Interviewer: The target is a toxin from Pseudomonadota: MPANSLTSYWLTPAAQNDLEDIWLYTAERWSAAQADRYTDILEDTLERLLFMPEMARERREFDPPVRIHPSAEHLIIYRAVDSHLAILRILGAGQDWQAILRAADQ

The starting nanobody, numbered sequentially like the target, is: EVQLVESGGGLVQPGGSLTLSCAASGFSGPPNRMAWYRQAPGKKRELVAGVKKSGDPIYMDSVKGRFTISRDNAKNSVYLQMNSLRAEDTAVYYCAATARVSPSRTDLYWGQGTLVTVSS

Designer: Every structure and outcome here is a model's prediction, plausible but not measured.

Interviewer: Give a verdict on the binder swaps Thr106→Tyr + Asp107→Tyr: tighter, looser or the same?

Designer: Far looser, as predicted. In the binder's CDR3, Thr106 pairs backbones with target Tyr9 and also hydrogen-bonds to it, while Asp107 only grazes the target. The candidate cannot be placed reliably, so its contacts offer no explanation.

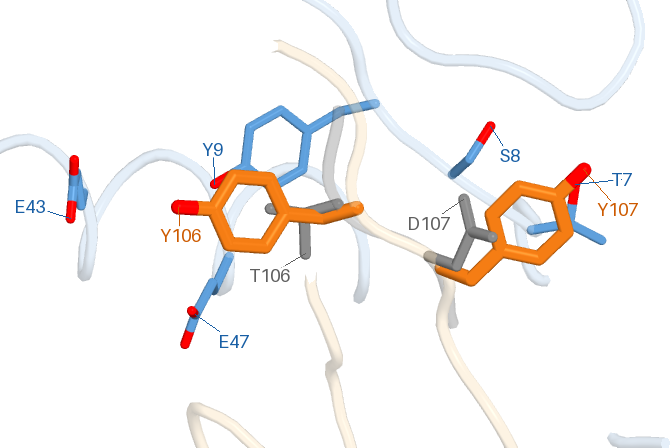
Thr106→Tyr + Asp107→Tyr, with old side chains gray, new ones orange, and target residues including Thr7, Ser8 and Tyr9 blue. Each close-up shows one of several predicted models, with close polar atoms joined by dashes; the text goes by what most predictions agree on, which may be fewer bonds.

Interviewer: Say we introduce Arg105→Ile + Asp107→Glu. Gain, loss or no real change?

Designer: A predicted loss. Ile105 rests against target Trp10 as the arginine does, and Glu107 settles against target Ser8. These contacts don't account for the decline.

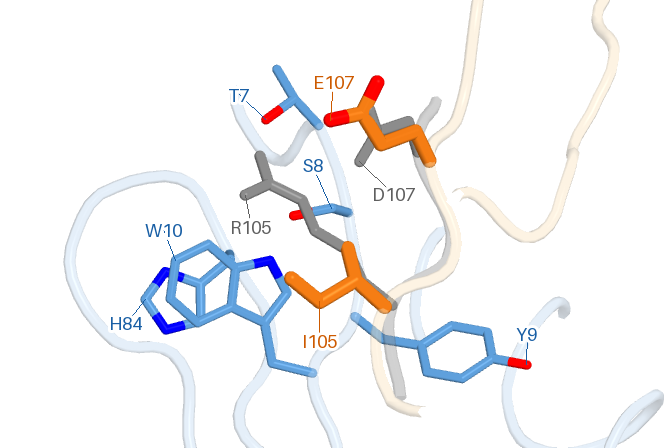
Arg105→Ile + Asp107→Glu beside target Thr7, Ser8, Tyr9 and Trp10.

Interviewer: Would Asn32→Lys + Ala96→Arg bind better or worse than the incumbent, our best design so far?

Designer: Worse, in the model. Binder Asn32 hydrogen-bonds to target Glu47, and binder Ala96 lies just within reach of target Phe51. A long, charged arginine may fit poorly there, but the candidate's position is uncertain and either swap could be responsible.

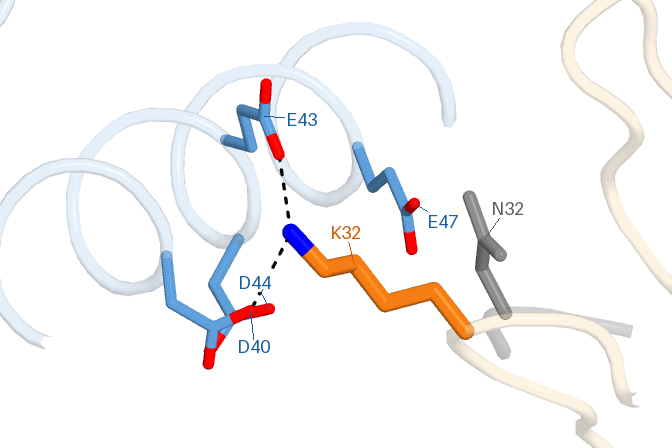
Asn32→Lys with target Asp40, Glu43, Asp44 and Glu47.

Interviewer: Your verdict on Arg33→Phe + Arg105→Asn?

Designer: Far looser in prediction, with no dependable binding arrangement. Arg33 in CDR1 forms salt bridges with target Asp44 and Glu47, which phenylalanine cannot make. The shorter Asn105 may also give up contact with target Trp10.

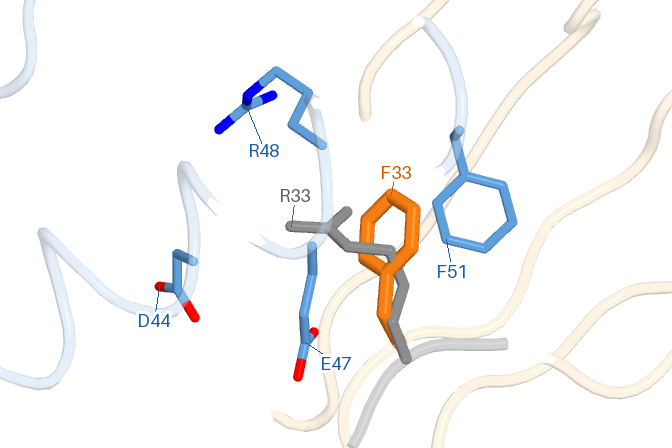
Arg33→Phe with target Asp44, Glu47, Arg48 and Phe51.

Interviewer: Suppose we make Asp107→Tyr + Leu108→Ile. Gain or loss?

Designer: A computed loss. Tyr107 lies against target Thr7 and Ser8. Ile108 keeps leucine's backbone bond to target Thr7 and its contacts with Leu50 and Phe51. Nothing obvious disappears, so the cause is unclear.

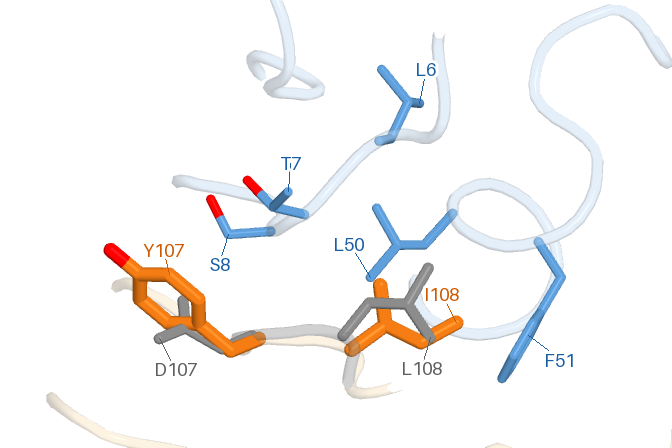
Asp107→Tyr + Leu108→Ile near target Thr7, Ser8, Leu50 and Phe51.

Interviewer: Would Thr106→Val bind better or worse?

Designer: Better, by prediction, and it becomes the incumbent. Valine keeps the backbone pairing and packing with target Tyr9, giving up only the side-chain hydrogen bond. It has threonine's shape with a methyl replacing the hydroxyl, which suggests this spot prefers a compact, nonpolar group.

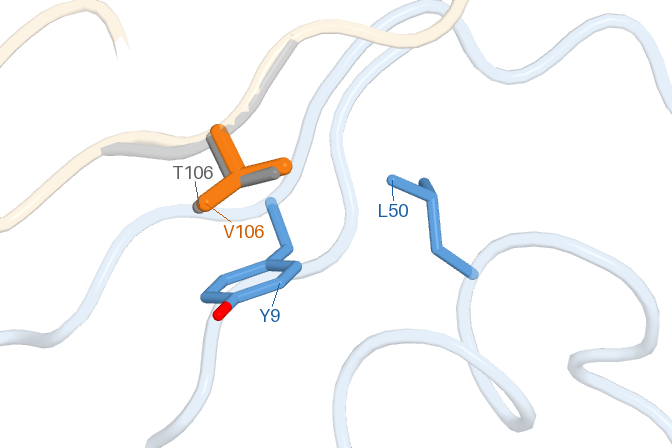
Thr106→Val beside target Tyr9 and Leu50.

Interviewer: Tighter, looser or the same with Thr98→Lys + Val106→Ile?

Designer: Far looser, the model says. Binder Thr98 hydrogen-bonds to target Glu47 and touches Phe51. Lysine might seem suited to a glutamate, but both swaps add bulk where short side chains already make contact. Crowding is only a guess, since no trustworthy complex emerges.

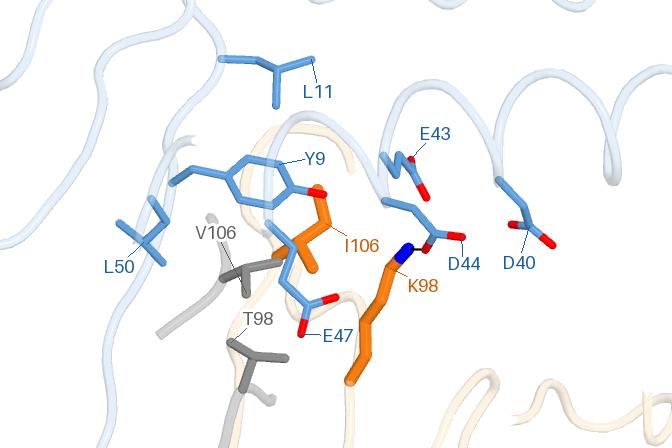
Thr98→Lys + Val106→Ile with target Tyr9, Glu43, Glu47 and Leu50.

Interviewer: Say we put in Ala96→Phe + Arg105→Tyr. Gain or loss?

Designer: A large predicted loss. In the incumbent, Ala96 sits against target Phe51, while Arg105 skims target Ser8, Tyr9 and Trp10. The candidate has no reliable placement; perhaps a ring cannot fit where alanine's methyl does.

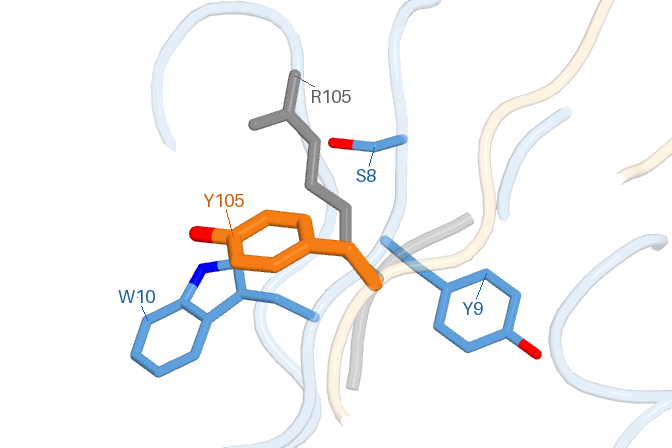
Arg105→Tyr beside target Ser8, Tyr9 and Trp10.

Interviewer: Would Lys52→Leu + Val106→Thr do better or worse than the incumbent?

Designer: Far worse, as computed. Leucine removes the salt bridge between CDR2's Lys52 and target Asp44, and threonine undoes the earlier improvement beside target Tyr9. The binding geometry is unresolved, and I can't apportion the blame.

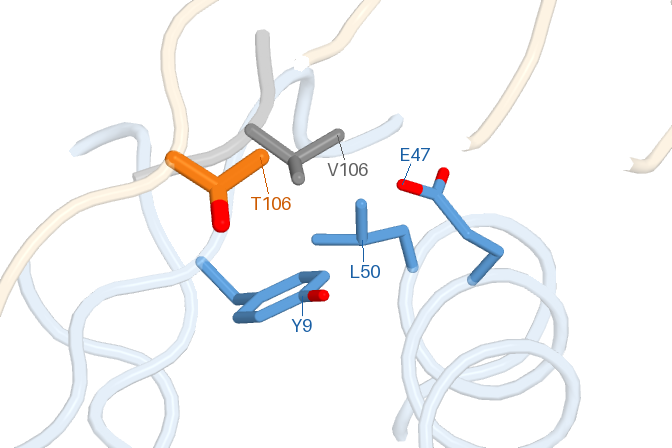
Val106→Thr with target Tyr9, Glu47 and Leu50.

Interviewer: What is the verdict on Ala96→Met + Ser104→Phe?

Designer: Predicted binding is far looser. Phe104 retains the backbone bond to target Leu11 and adds contact with Gln16, but Met96 loses alanine's steady contact with target Phe51. Arginine, phenylalanine and methionine at 96 all accompany losses, suggesting it needs to stay small, though none is tested alone.

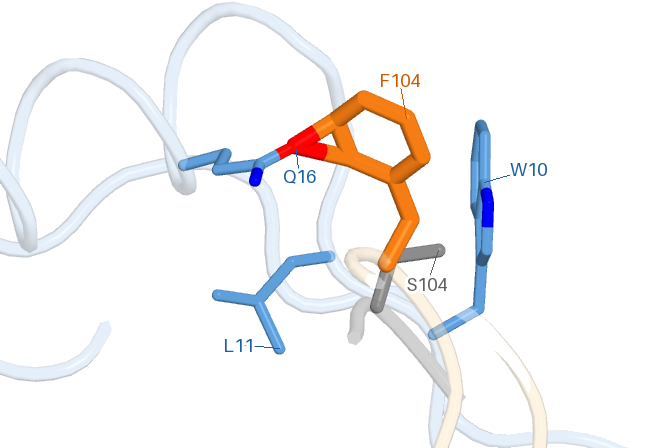
Ser104→Phe near target Trp10, Leu11 and Gln16.

Interviewer: Suppose we introduce Arg33→Ser + Ile58→Leu. Gain, loss or no real change?

Designer: A predicted gain, and both swaps carry forward. Ser33 trades the salt bridges to target Asp44 and Glu47 for a hydrogen bond to Glu47 and contact with Phe51. Leu58 just reaches target Arg48, whereas isoleucine has no lasting contact. Elsewhere, binder Met60 meets target Met52, and binder Arg100 hydrogen-bonds to target Tyr9. The surfaces may settle together better, though neither swap earns sole credit.

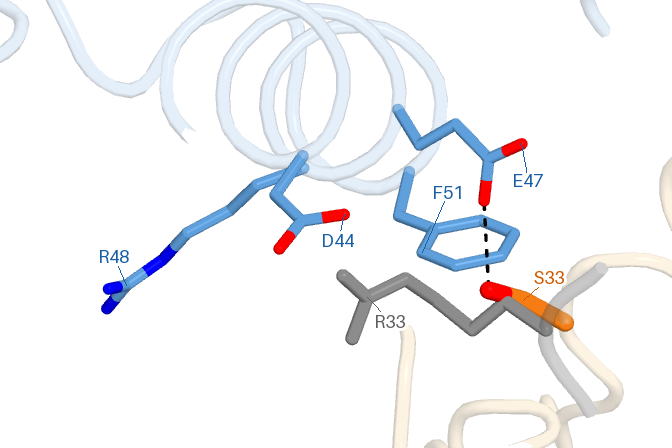
Arg33→Ser with target Asp44, Glu47, Arg48 and Phe51.

Interviewer: Would Lys52→Leu + Pro103→Arg bind better or worse?

Designer: Far better in the model, making this the incumbent. Leu52 exchanges lysine's salt bridge for packing along the target helix at Asp44, Glu47, Arg48 and Phe51; even charged side chains offer carbon stems to lean on. Arg103 forms a salt bridge with target Glu20, where proline only brushes Gln16. Binder Ser54 gains hydrogen bonds to target Asp44, although the new Met60 and Arg100 contacts go, as does binder Tyr37's bond to the target Phe51 backbone. Leu52 also appears in an earlier losing pair, so its value may depend on its neighbours.

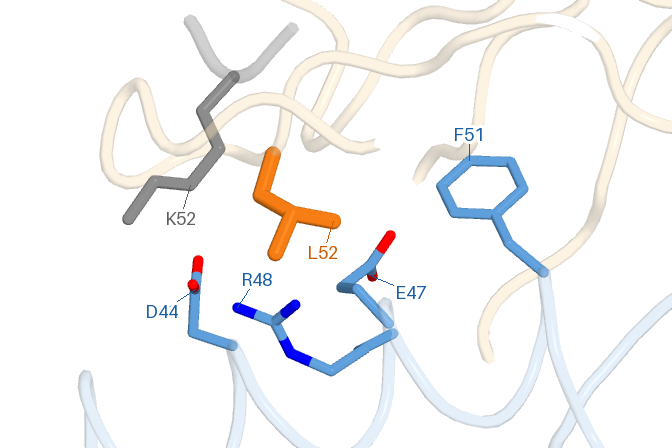
Lys52→Leu with target Asp44, Glu47, Arg48 and Phe51.

Interviewer: Give a verdict on Arg103→Tyr.

Designer: About the same predicted binding, so arginine stays. Tyrosine replaces the salt bridge with a hydrogen bond to target Glu20 and lies against both Gln16 and Glu20. A positive charge seems unnecessary here.

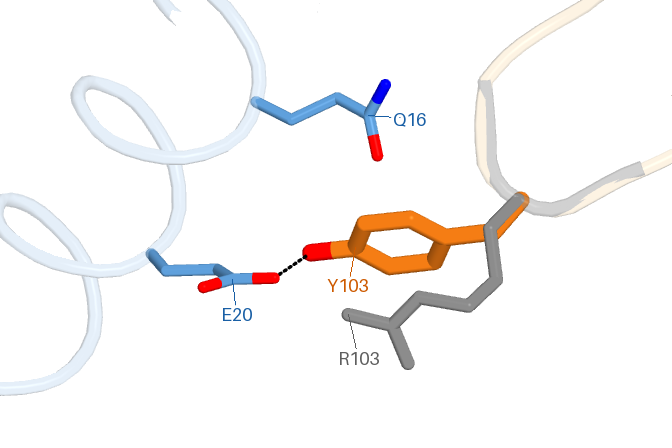
Arg103→Tyr beside target Gln16 and Glu20.

Interviewer: Say we make Leu58→Ile + Arg103→Ser. Gain or loss?

Designer: No real change is predicted, and the incumbent stands. Ile58 still touches target Arg48 but exchanges Phe51 for Met52, while Ser103 hydrogen-bonds to target Gln16. The salt bridge again looks dispensable, hinting that Leu52 matters more in the earlier gain.

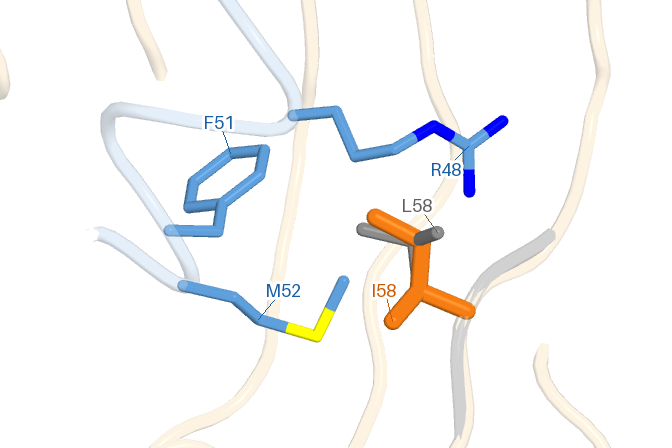
Leu58→Ile near target Arg48, Phe51 and Met52.

Interviewer: Would Ser54→Ile + Asp56→Gln be better or worse?

Designer: Neither; modelled binding is about the same, so they aren't kept. Ile54 loses serine's side-chain bond to target Asp44 but keeps the backbone bond and contacts Asp40, Ile41 and Asp44. Gln56 removes a negative charge near target Asp44, yet trades a salt bridge with Arg48 for a backbone hydrogen bond. Even with added bonds from binder Lys53 and Gly55, the changes appear to cancel.

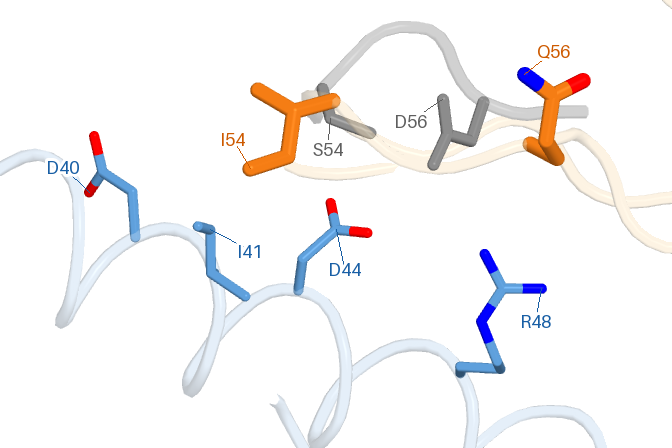
Ser54→Ile + Asp56→Gln with target Asp40, Ile41, Asp44 and Arg48.

Interviewer: Tighter, looser or the same with Leu52→Glu?

Designer: Far looser, by prediction. Glutamate gains a salt bridge to target Arg48, but sacrifices leucine's packing and puts a negative charge beside target Asp44. Binder Ser54 also loses its bonds to that aspartate. Repulsion and lost packing probably outweigh the new attraction.

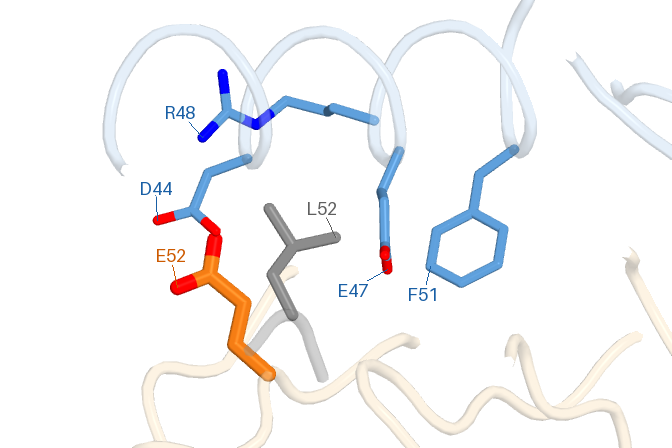
Leu52→Glu with target Asp44, Glu47, Arg48 and Phe51.

Interviewer: Which design comes out best overall?

Designer: The one carrying Arg33→Ser + Lys52→Leu + Ile58→Leu + Pro103→Arg + Thr106→Val. It is predicted to bind far better than the start, with a confidently modelled interface: EVQLVESGGGLVQPGGSLTLSCAASGFSGPPNSMAWYRQAPGKKRELVAGVLKSGDPLYMDSVKGRFTISRDNAKNSVYLQMNSLRAEDTAVYYCAATARVSRSRVDLYWGQGTLVTVSS

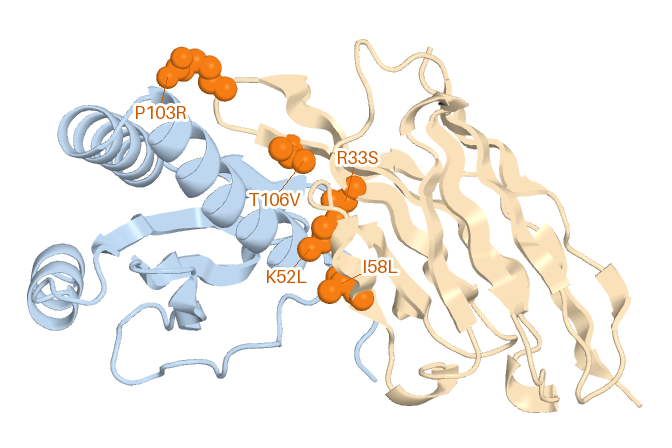
The final complex, with the target pale blue, the binder pale orange and side chains that differ from the start as orange spheres.

Interviewer: What does this target want from a binder?

Designer: The predictions favor covering target Phe51 and its helix with mostly nonpolar side chains: binder Ala35, Tyr37, Leu47, Leu52 and Leu58. Small polar residues supply the hydrogen bonds, with binder Asn32, Ser33 and Thr98 meeting target Glu47, and binder Ser54 meeting target Asp44. Binder Arg100 adds a salt bridge to target Glu43.

They also favor CDR3 backbone pairing, from binder positions 104, 106 and 108 to target Leu11, Tyr9 and Thr7, with valine preferred at 106. Binder position 103 is tolerant, accepting arginine, tyrosine and apparently serine.

They argue against glutamate at binder position 52 and, less certainly because those swaps come in pairs, against larger side chains at 96, 98 and 106. Although the target helix is acidic, a close fit appears to count for more than extra salt bridges.